The target is an addiction module HigA family antidote from Betaproteobacteria.

Target sequence: MGMHNPPHPGQLIQHEVIVPLGLSLEQAADKFQVDVQYLGAVLAGQVELSTELAKGLEDAGVSTARAWLAMQSAFDRSRAV

Starting nanobody, numbered sequentially along the chain: QVQLQESGGGLVQPGGSLRLSCAASGSSLITYSVGWYRQDPGKGRELVALILPDLKTIYAGSVKGRFTISRDNAKNTVYLEMSSLKPEDTAVYYCNAARKIAAPVYLSFWGQGTQVTVSS

The two are predicted to dock like this:
């Protein structure tokens, strides 16, 4: 049974990771080792979470890459219906 | 210091094509990530397409398959090739160039914008 209206993964990253850690966009981009403009777009829900970002989150100790990619897939499925 | 100048905007019919240019002076863009953004009146700028220094490209879902971003190092220019244009693509388009100096310190520069209008 899938999630009803799952959020874009960027919303979860913003509210559950970045805000609690007190990170700026630039600090988060450095921490997750991704481009700052790309990260901004993911957090705004404009682009999908890449495997690179999923790995950066995992390497920083934030859940697993598999979990983040699964959230992206769930979001994509909810939009396709 | 980098100065960016967008050009190539205009009025086009739905289904049409345009090529936007973001020409840089002052410094080479080769180490910058360069993004095209667009802005509706009264709203913030949203990313449309991004090209990284290693030439990886990223697109917003709404333009994937219709827009292509590319870089011409000889002309110090980044392009946005827009096809299958829709009325909802109407906006002012801006380019931004950014690069890391020392984490978390970045340089970021914006152009002045070019209007794209898609209308019958």
């Amino acid at each position: 049974m899938g999630m009803h209206n799952p959020p874009h993964p960027g919303q979860l990253i913003q509210h559950e990771v970045i805000v609690p850690l007190g990170l700026s966009l630039e600090q988060a981009a450095d921490k997750f080792q991704v481009d700052v403009q790309y990260l901004g777009a993911v957090l705004a829900g404009q682009v999908e979470l890449s495997t690179e970002l999923a790995k950066g989150l995992e390497d920083a100790g934030v859940s697993t890459a598999r979990a983040w990619l699964a959230m992206q897939s769930a979001f994509d499925r909810s939009r396709a219906v | 210091q980098v100065q960016l100048q967008e050009s190539g905007g205009g009025l086009v019919q739905p289904g049409g094509s345009l090529r936007l240019s973001c020409a840089a002076s002052g410094s080479s863009l080769i180490t910058y990530s360069v993004g095209w953004y667009r802005q509706d009146p009264g709203k913030g700028r949203e990313l449309v397409a991004l090209i990284l220094p290693d030439l990886k490209t990223i697109y917003a879902g709404s333009v994937k398959g219709r827009f292509t971003i590319s870089r011409d190092n000889a002309k110090n220019t980044v392009y946005l090739e827009m096809s299958s244009l829709k009325p909802e693509d109407t906006a002012v388009y801006y380019c931004n160039a950014a690069r890391k100096i020392a984490a978390p310190v970045y340089l970021s520069f914006w152009g002045q914008g070019t209007q794209v209008t898609v209308s019958s």

Every structure and outcome here reflects a computed view of the interface, not a laboratory measurement.

The starting design is the first reference, and the first substitution is Ala103 to His, in CDR3, where alanine rests against the target's Asp30. This mutant should bind about as well as the reference, which stays in place. Histidine keeps the contact and adds a hydrogen bond to Asp30, perhaps worth little because water offers the same bond.

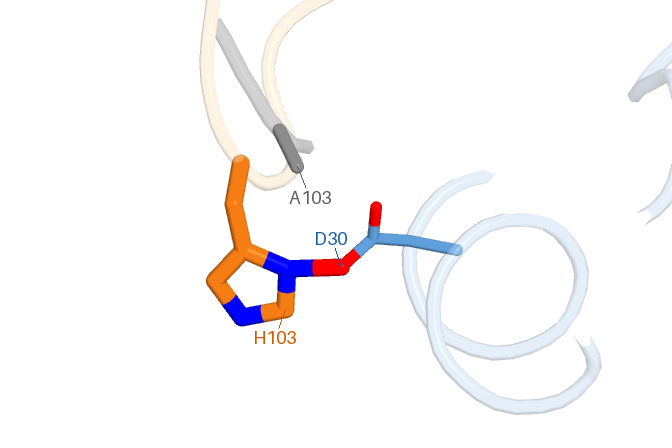
Ala103 to His beside the target's Asp30, with the old side chain gray, the new one orange and the target blue. The close-ups each come from a single predicted structure, whose polar contacts are dashed; only those that persist from model to model count as bonds in the text.

Gly35 to Gln changes a CDR1 residue that only grazes the target's Gln37. Predicted binding drops sharply, and no reliable bound structure emerges. Glycine has no side chain, so it probably leaves room that Gln37 or the surrounding binder residues need.

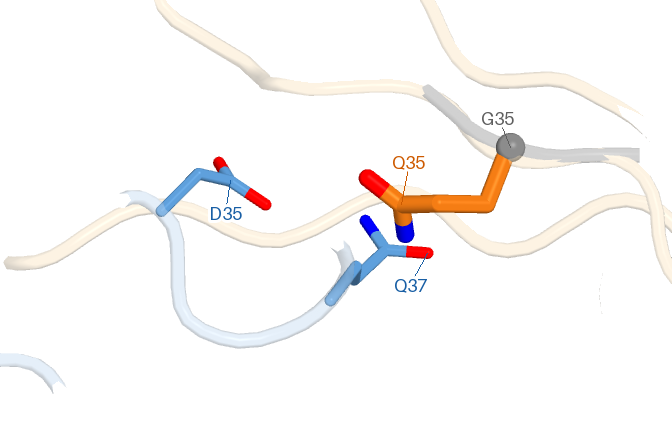
Gly35 to Gln, overlaid on the reference pose, with the target's Asp35 and Gln37.

Pro104 to Glu replaces a CDR3 proline lying against the target's Glu26 and Gln27. Binding is expected to be much the same, and the proline stays. Glutamate touches the target's Gln27 and Asp30, while the binder's Ala103 loses its hold on Asp30. Repulsion between the two nearby acids may cancel any benefit from the change.

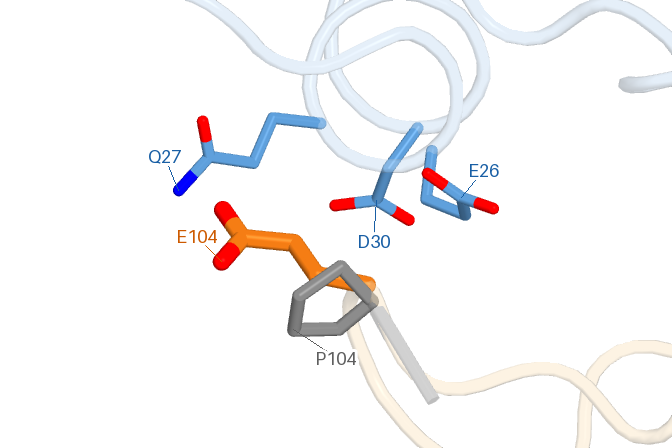
Pro104 to Glu with the target's Glu26, Gln27 and Asp30.

Ser33 to Gly removes a CDR1 hydroxyl that hydrogen bonds to the target's Asp35 and Gln37; the serine's backbone also bonds to Gln37. The prediction places this mutant far below the reference, without a dependable pose. Losing the hydroxyl and loosening the backbone plausibly undo a closely fitted polar anchor.

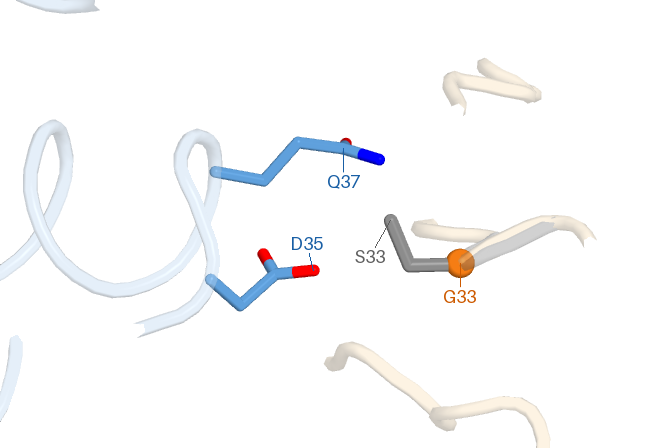
Ser33 to Gly, overlaid on the reference pose, with the target's Asp35 and Gln37.

The next mutant pairs Leu50 to Ile with Tyr106 to Gln. Leu50, in CDR2, packs against the target's Gln37 and Tyr38, and Tyr106, in CDR3, against its Glu26 and Val36. The mutant should bind far less avidly than the reference, and its placement is uncertain. Isoleucine branches closer to the backbone and glutamine lacks a ring, so either could spoil the packing.

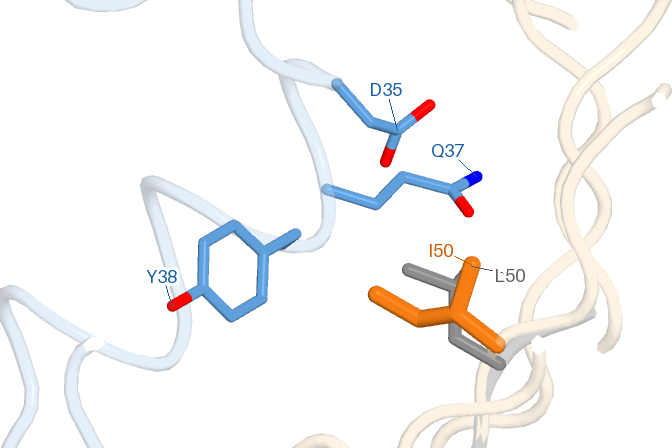
Leu50 to Ile, one of the pair, with the target's Asp35, Gln37 and Tyr38.

Gly35 to Tyr comes together with Asn96 to Ser, in CDR3. Both original residues lie at the fringe of the target's Gln37. Modelled binding falls steeply, leaving no trustworthy complex. Crowding at binder position 35 would agree with the glutamine mutant, although the serine's share is unknown.

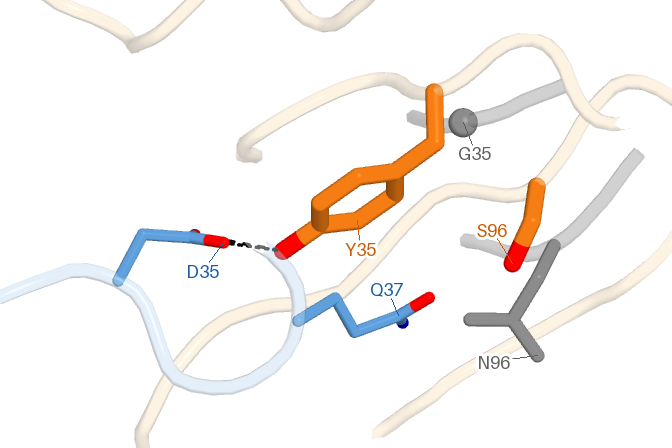
Gly35 to Tyr and Asn96 to Ser with the target's Asp35 and Gln37.

Leu50 to Tyr, made alone, puts a ring where leucine meets the target's Gln37 and Tyr38. Predicted binding is much weaker, and the nanobody finds no convincing position. The site seems to need leucine's particular size and shape, which would also fit the earlier mutant containing isoleucine.

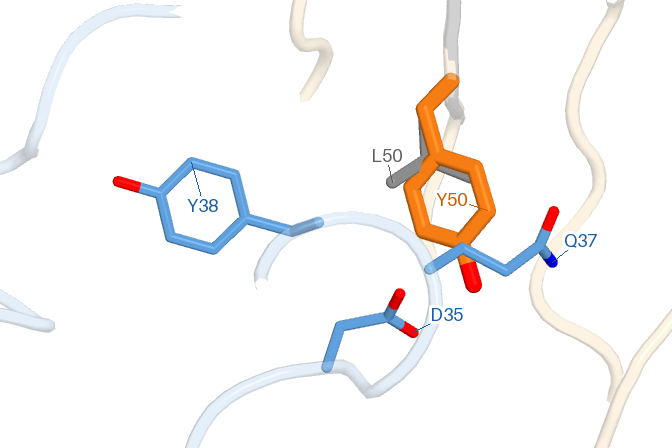
Leu50 to Tyr, overlaid on the reference pose, with the target's Asp35, Gln37 and Tyr38.

Pro104 to Ala returns to the proline that contacts the target's Glu26 and Gln27. The prediction puts this mutant above the reference, so it becomes the new reference. Alanine keeps only the Gln27 contact, and the binder's Ala103 eases away from the target's Asp30, so added packing is not the explanation. Removing the ring may let the loop settle, without the repulsion that glutamate brings.

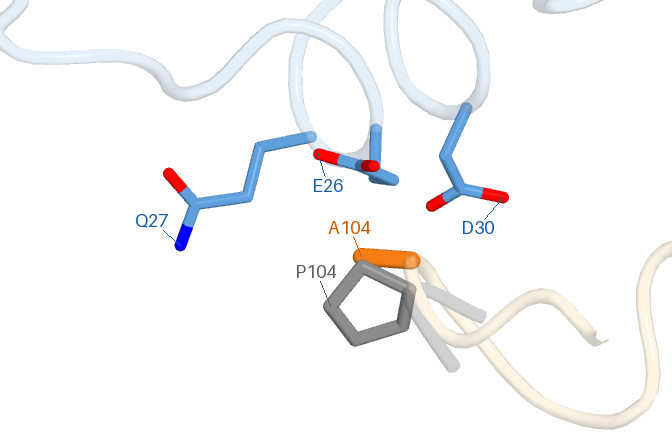
Pro104 to Ala with the target's Glu26, Gln27 and Asp30.

Val34 to Thr alters a CDR1 residue with only a glancing contact to the target's Gln37. This mutant should bind less avidly than the reference. Threonine stays just as peripheral, but the binder's Ser33 loses its side-chain bond to Gln37, its Asn96 gains one, and its Ala104 reaches the target's Glu26. The effect looks indirect, perhaps because a polar group supports the loop less well than valine does.

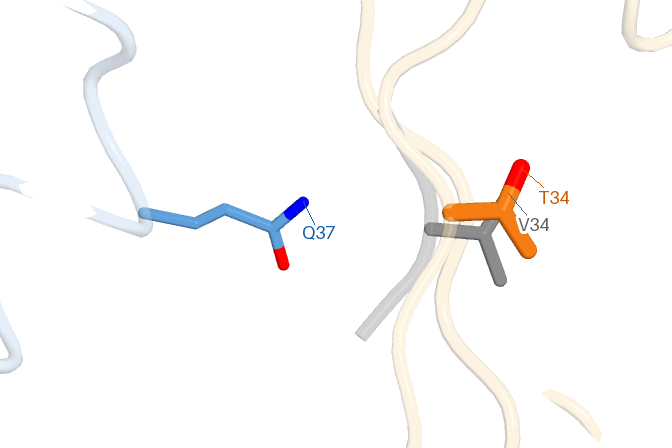
Val34 to Thr near the target's Gln37.

Ser33 to Tyr is combined with Ala103 to Ser. Ser33 hydrogen bonds to the target's Asp35 and Gln37, whereas Ala103 now just brushes its Asp30. Expected binding goes far down, with no credible docked structure. The substitutions cannot be separated, but position 33 is the likelier cause: it tolerates glycine poorly, whereas position 103 accepts histidine.

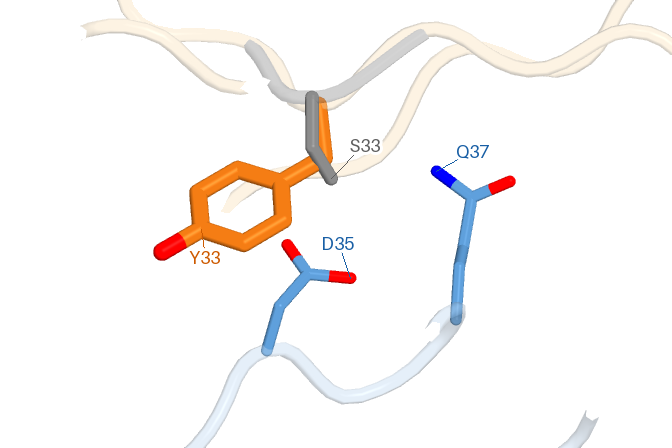
Ser33 to Tyr, one of the pair, overlaid on the reference pose with the target's Asp35 and Gln37.

Leu52 to Arg changes a CDR2 residue that sits against the target's Asp35. Binding is predicted to be weaker. Arginine forms salt bridges with the target's Asp35 and Glu52, and the binder's Leu50 gains contact with Asp35. Around the target's Gln37, however, the binder loses side-chain hydrogen bonds from Ser33 and Tyr37 and packing from Ala98, while gaining a bond from Asn96. The salt bridges appear to come at the expense of that fit.

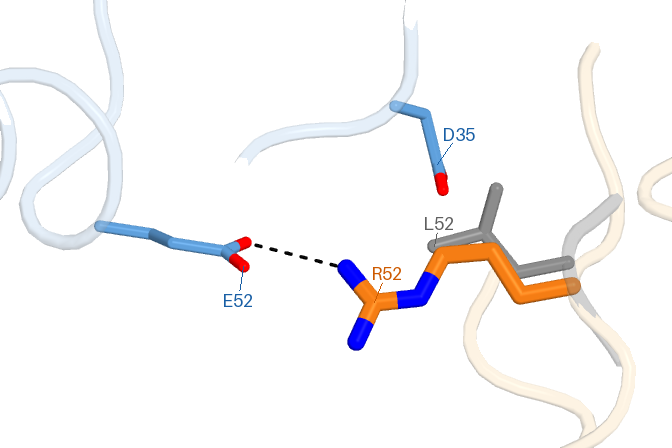
Leu52 to Arg with the target's Asp35 and Glu52.

Ala98 to Phe enlarges a CDR3 residue nestled against the target's Gln37. The mutant falls far below the reference in the prediction and has no well-defined pose. A space that suits a methyl group is probably too tight for a phenyl ring.

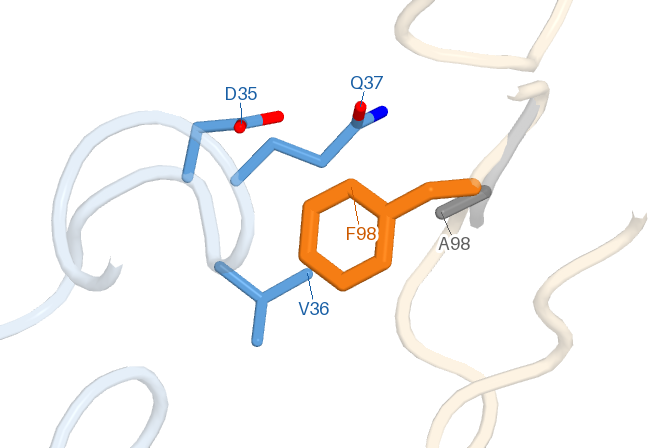
Ala98 to Phe, overlaid on the reference pose, with the target's Asp35, Val36 and Gln37.

Lys100 to Glu reverses the charge of a CDR3 residue that forms a salt bridge with the target's Asp30. This mutant should bind far less avidly than the reference, and no reliable complex is found. The likely reason is that attraction becomes repulsion on an acidic stretch of the target.

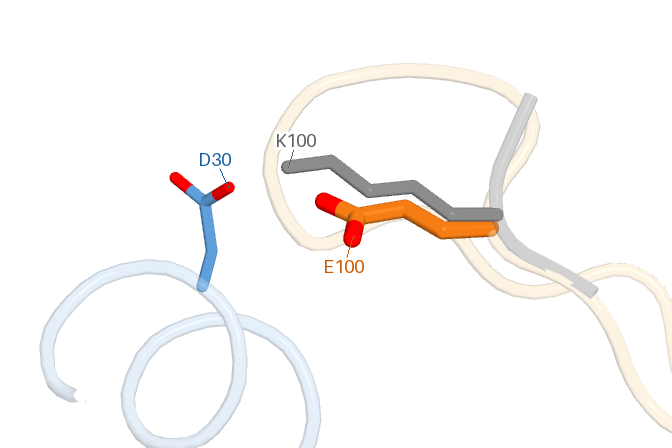
Lys100 to Glu, overlaid on the reference pose, with the target's Asp30.

Tyr106 to Ala trims away the ring that lies on the target's Glu26 and Val36. Computed binding goes down. Alanine scarcely reaches either residue, suggesting that the ring's broad surface is what makes this position useful.

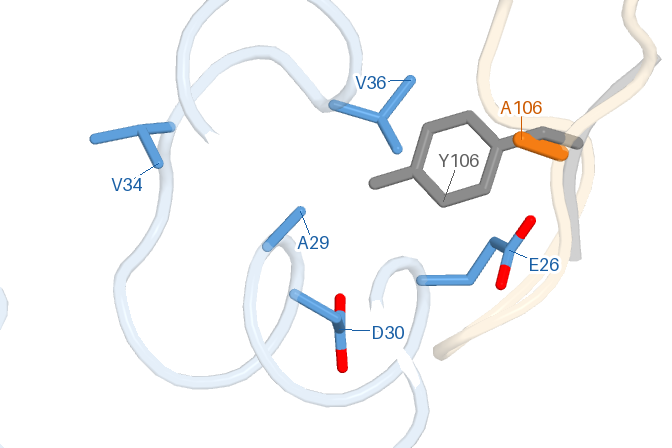
Tyr106 to Ala with the target's Glu26, Val36 and nearby residues.

Leu107 to Glu changes a CDR3 residue with no lasting target contact. Predicted binding is stronger, and this mutant, carrying Ala104 and Glu107, becomes the reference. Glutamate makes no steady contact either, and the contacts do not explain the gain. The binder's Ser33 even loses its side-chain bond to the target's Gln37, so losing that bond need not be costly in itself.

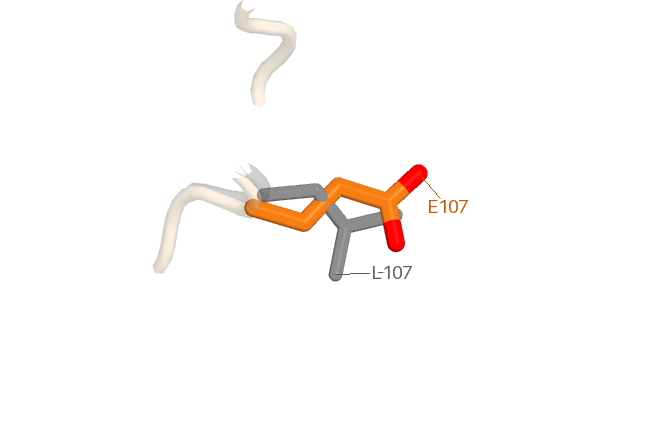
Leu107 to Glu, with no target residue close enough to be drawn.

Ala104 to Thr is paired with Tyr106 to Thr. In the current reference, Ala104 touches the target's Gln27 and Asp30, and Tyr106 covers its Glu26 and Val36. The prediction ranks this mutant far below the reference. Thr104 keeps only Gln27, and Thr106 touches and hydrogen bonds to Glu26 but leaves Val36. The binder's Tyr37 also stops packing on the target's Gln37, and new contacts from its Lys64, Asn96 and Lys100 do not compensate. Losing the ring probably contributes, as with alanine, but Thr104 may add to the cost.

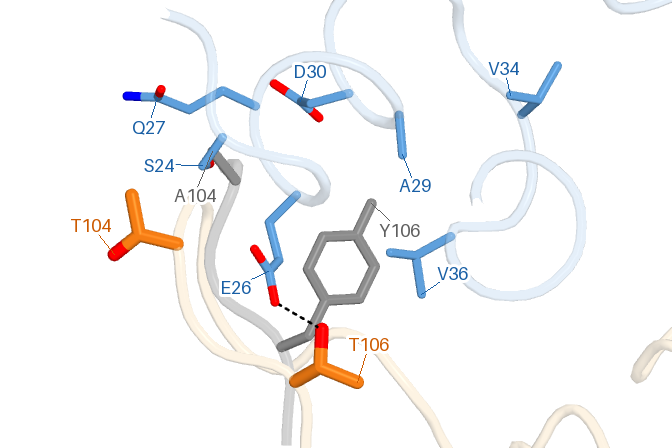
Ala104 to Thr and Tyr106 to Thr with target residues including Glu26, Gln27, Asp30 and Val36.

Ala98 to Ser adds a hydroxyl to the alanine beside the target's Gln37. This mutant should bind much as the reference does, and the alanine is kept. Serine trades packing for a hydrogen bond to Gln37, and the binder's Lys64 picks up a salt bridge to the target's Glu48. Taken with the phenylalanine mutant, this suggests that size matters more than polarity here.

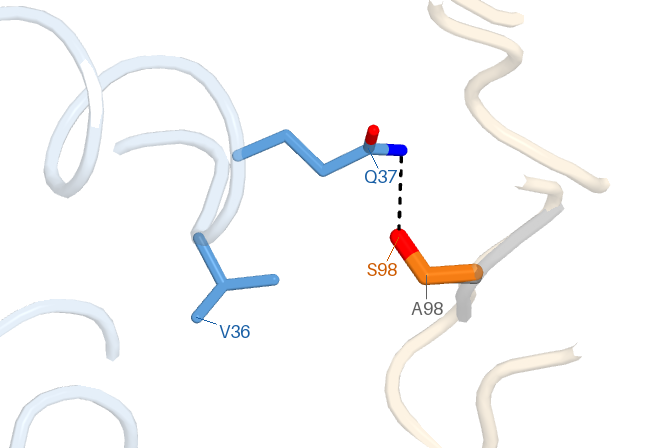
Ala98 to Ser with the target's Val36 and Gln37.

Lys56 to Arg, in CDR2, is made along with Val105 to Arg, in CDR3. Lys56 forms a salt bridge with the target's Glu52, while Val105 has no persistent contact. Modelled binding goes up, and both substitutions enter the reference. Arg56 keeps the salt bridge, Arg105 makes no steady contact, and the backbone of the binder's Ala104 gains a hydrogen bond to the target's Asp30. A better-seated loop or added positive charge near an acidic surface could help, but neither substitution can be credited alone.

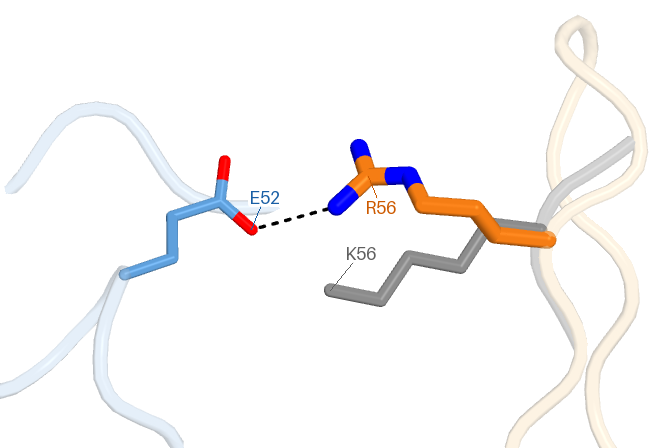
Lys56 to Arg, one of the pair, with the target's Glu52.

This mutant is the best design overall, carrying Lys56 to Arg, Pro104 to Ala, Val105 to Arg and Leu107 to Glu. It is predicted to bind far better than the starting design, although confidence in its interface is only moderate.

Final sequence: QVQLQESGGGLVQPGGSLRLSCAASGSSLITYSVGWYRQDPGKGRELVALILPDLRTIYAGSVKGRFTISRDNAKNTVYLEMSSLKPEDTAVYYCNAARKIAAARYESFWGQGTQVTVSS

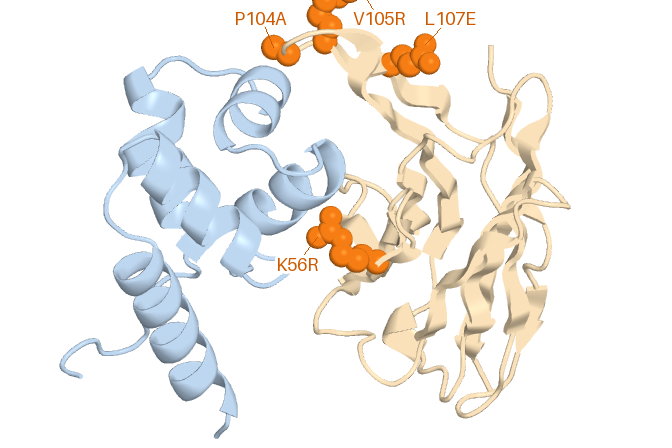
The whole final complex, with the target pale blue, the binder pale orange and the side chains that differ from the start as orange spheres.

The predictions favor a binder that closely surrounds the target's Gln37. On the binder, that means hydrogen bonds from Ser33 and Tyr37, leucine-shaped packing at position 50, glycine at 35, and a small alanine or serine at 98, with valine preferred to threonine at 34. The binder's Leu52, Ile58 and Leu47 extend the packing over the target's Asp35, Tyr38, Val47 and Ala41, while the backbones of its Leu47 and Gly61 bond to the target's Gln46.

Around this center, the predictions favor positive side chains at binder positions 100 and 56, facing the target's Asp30 and Glu52, a tyrosine ring at 106 over its Glu26 and Val36, and alanine at 104. They disfavor added bulk around the target's Gln37, an acid at binder position 100, a smaller residue at 106, and new salt bridges that disturb the central fit, as arginine at 52 appears to do.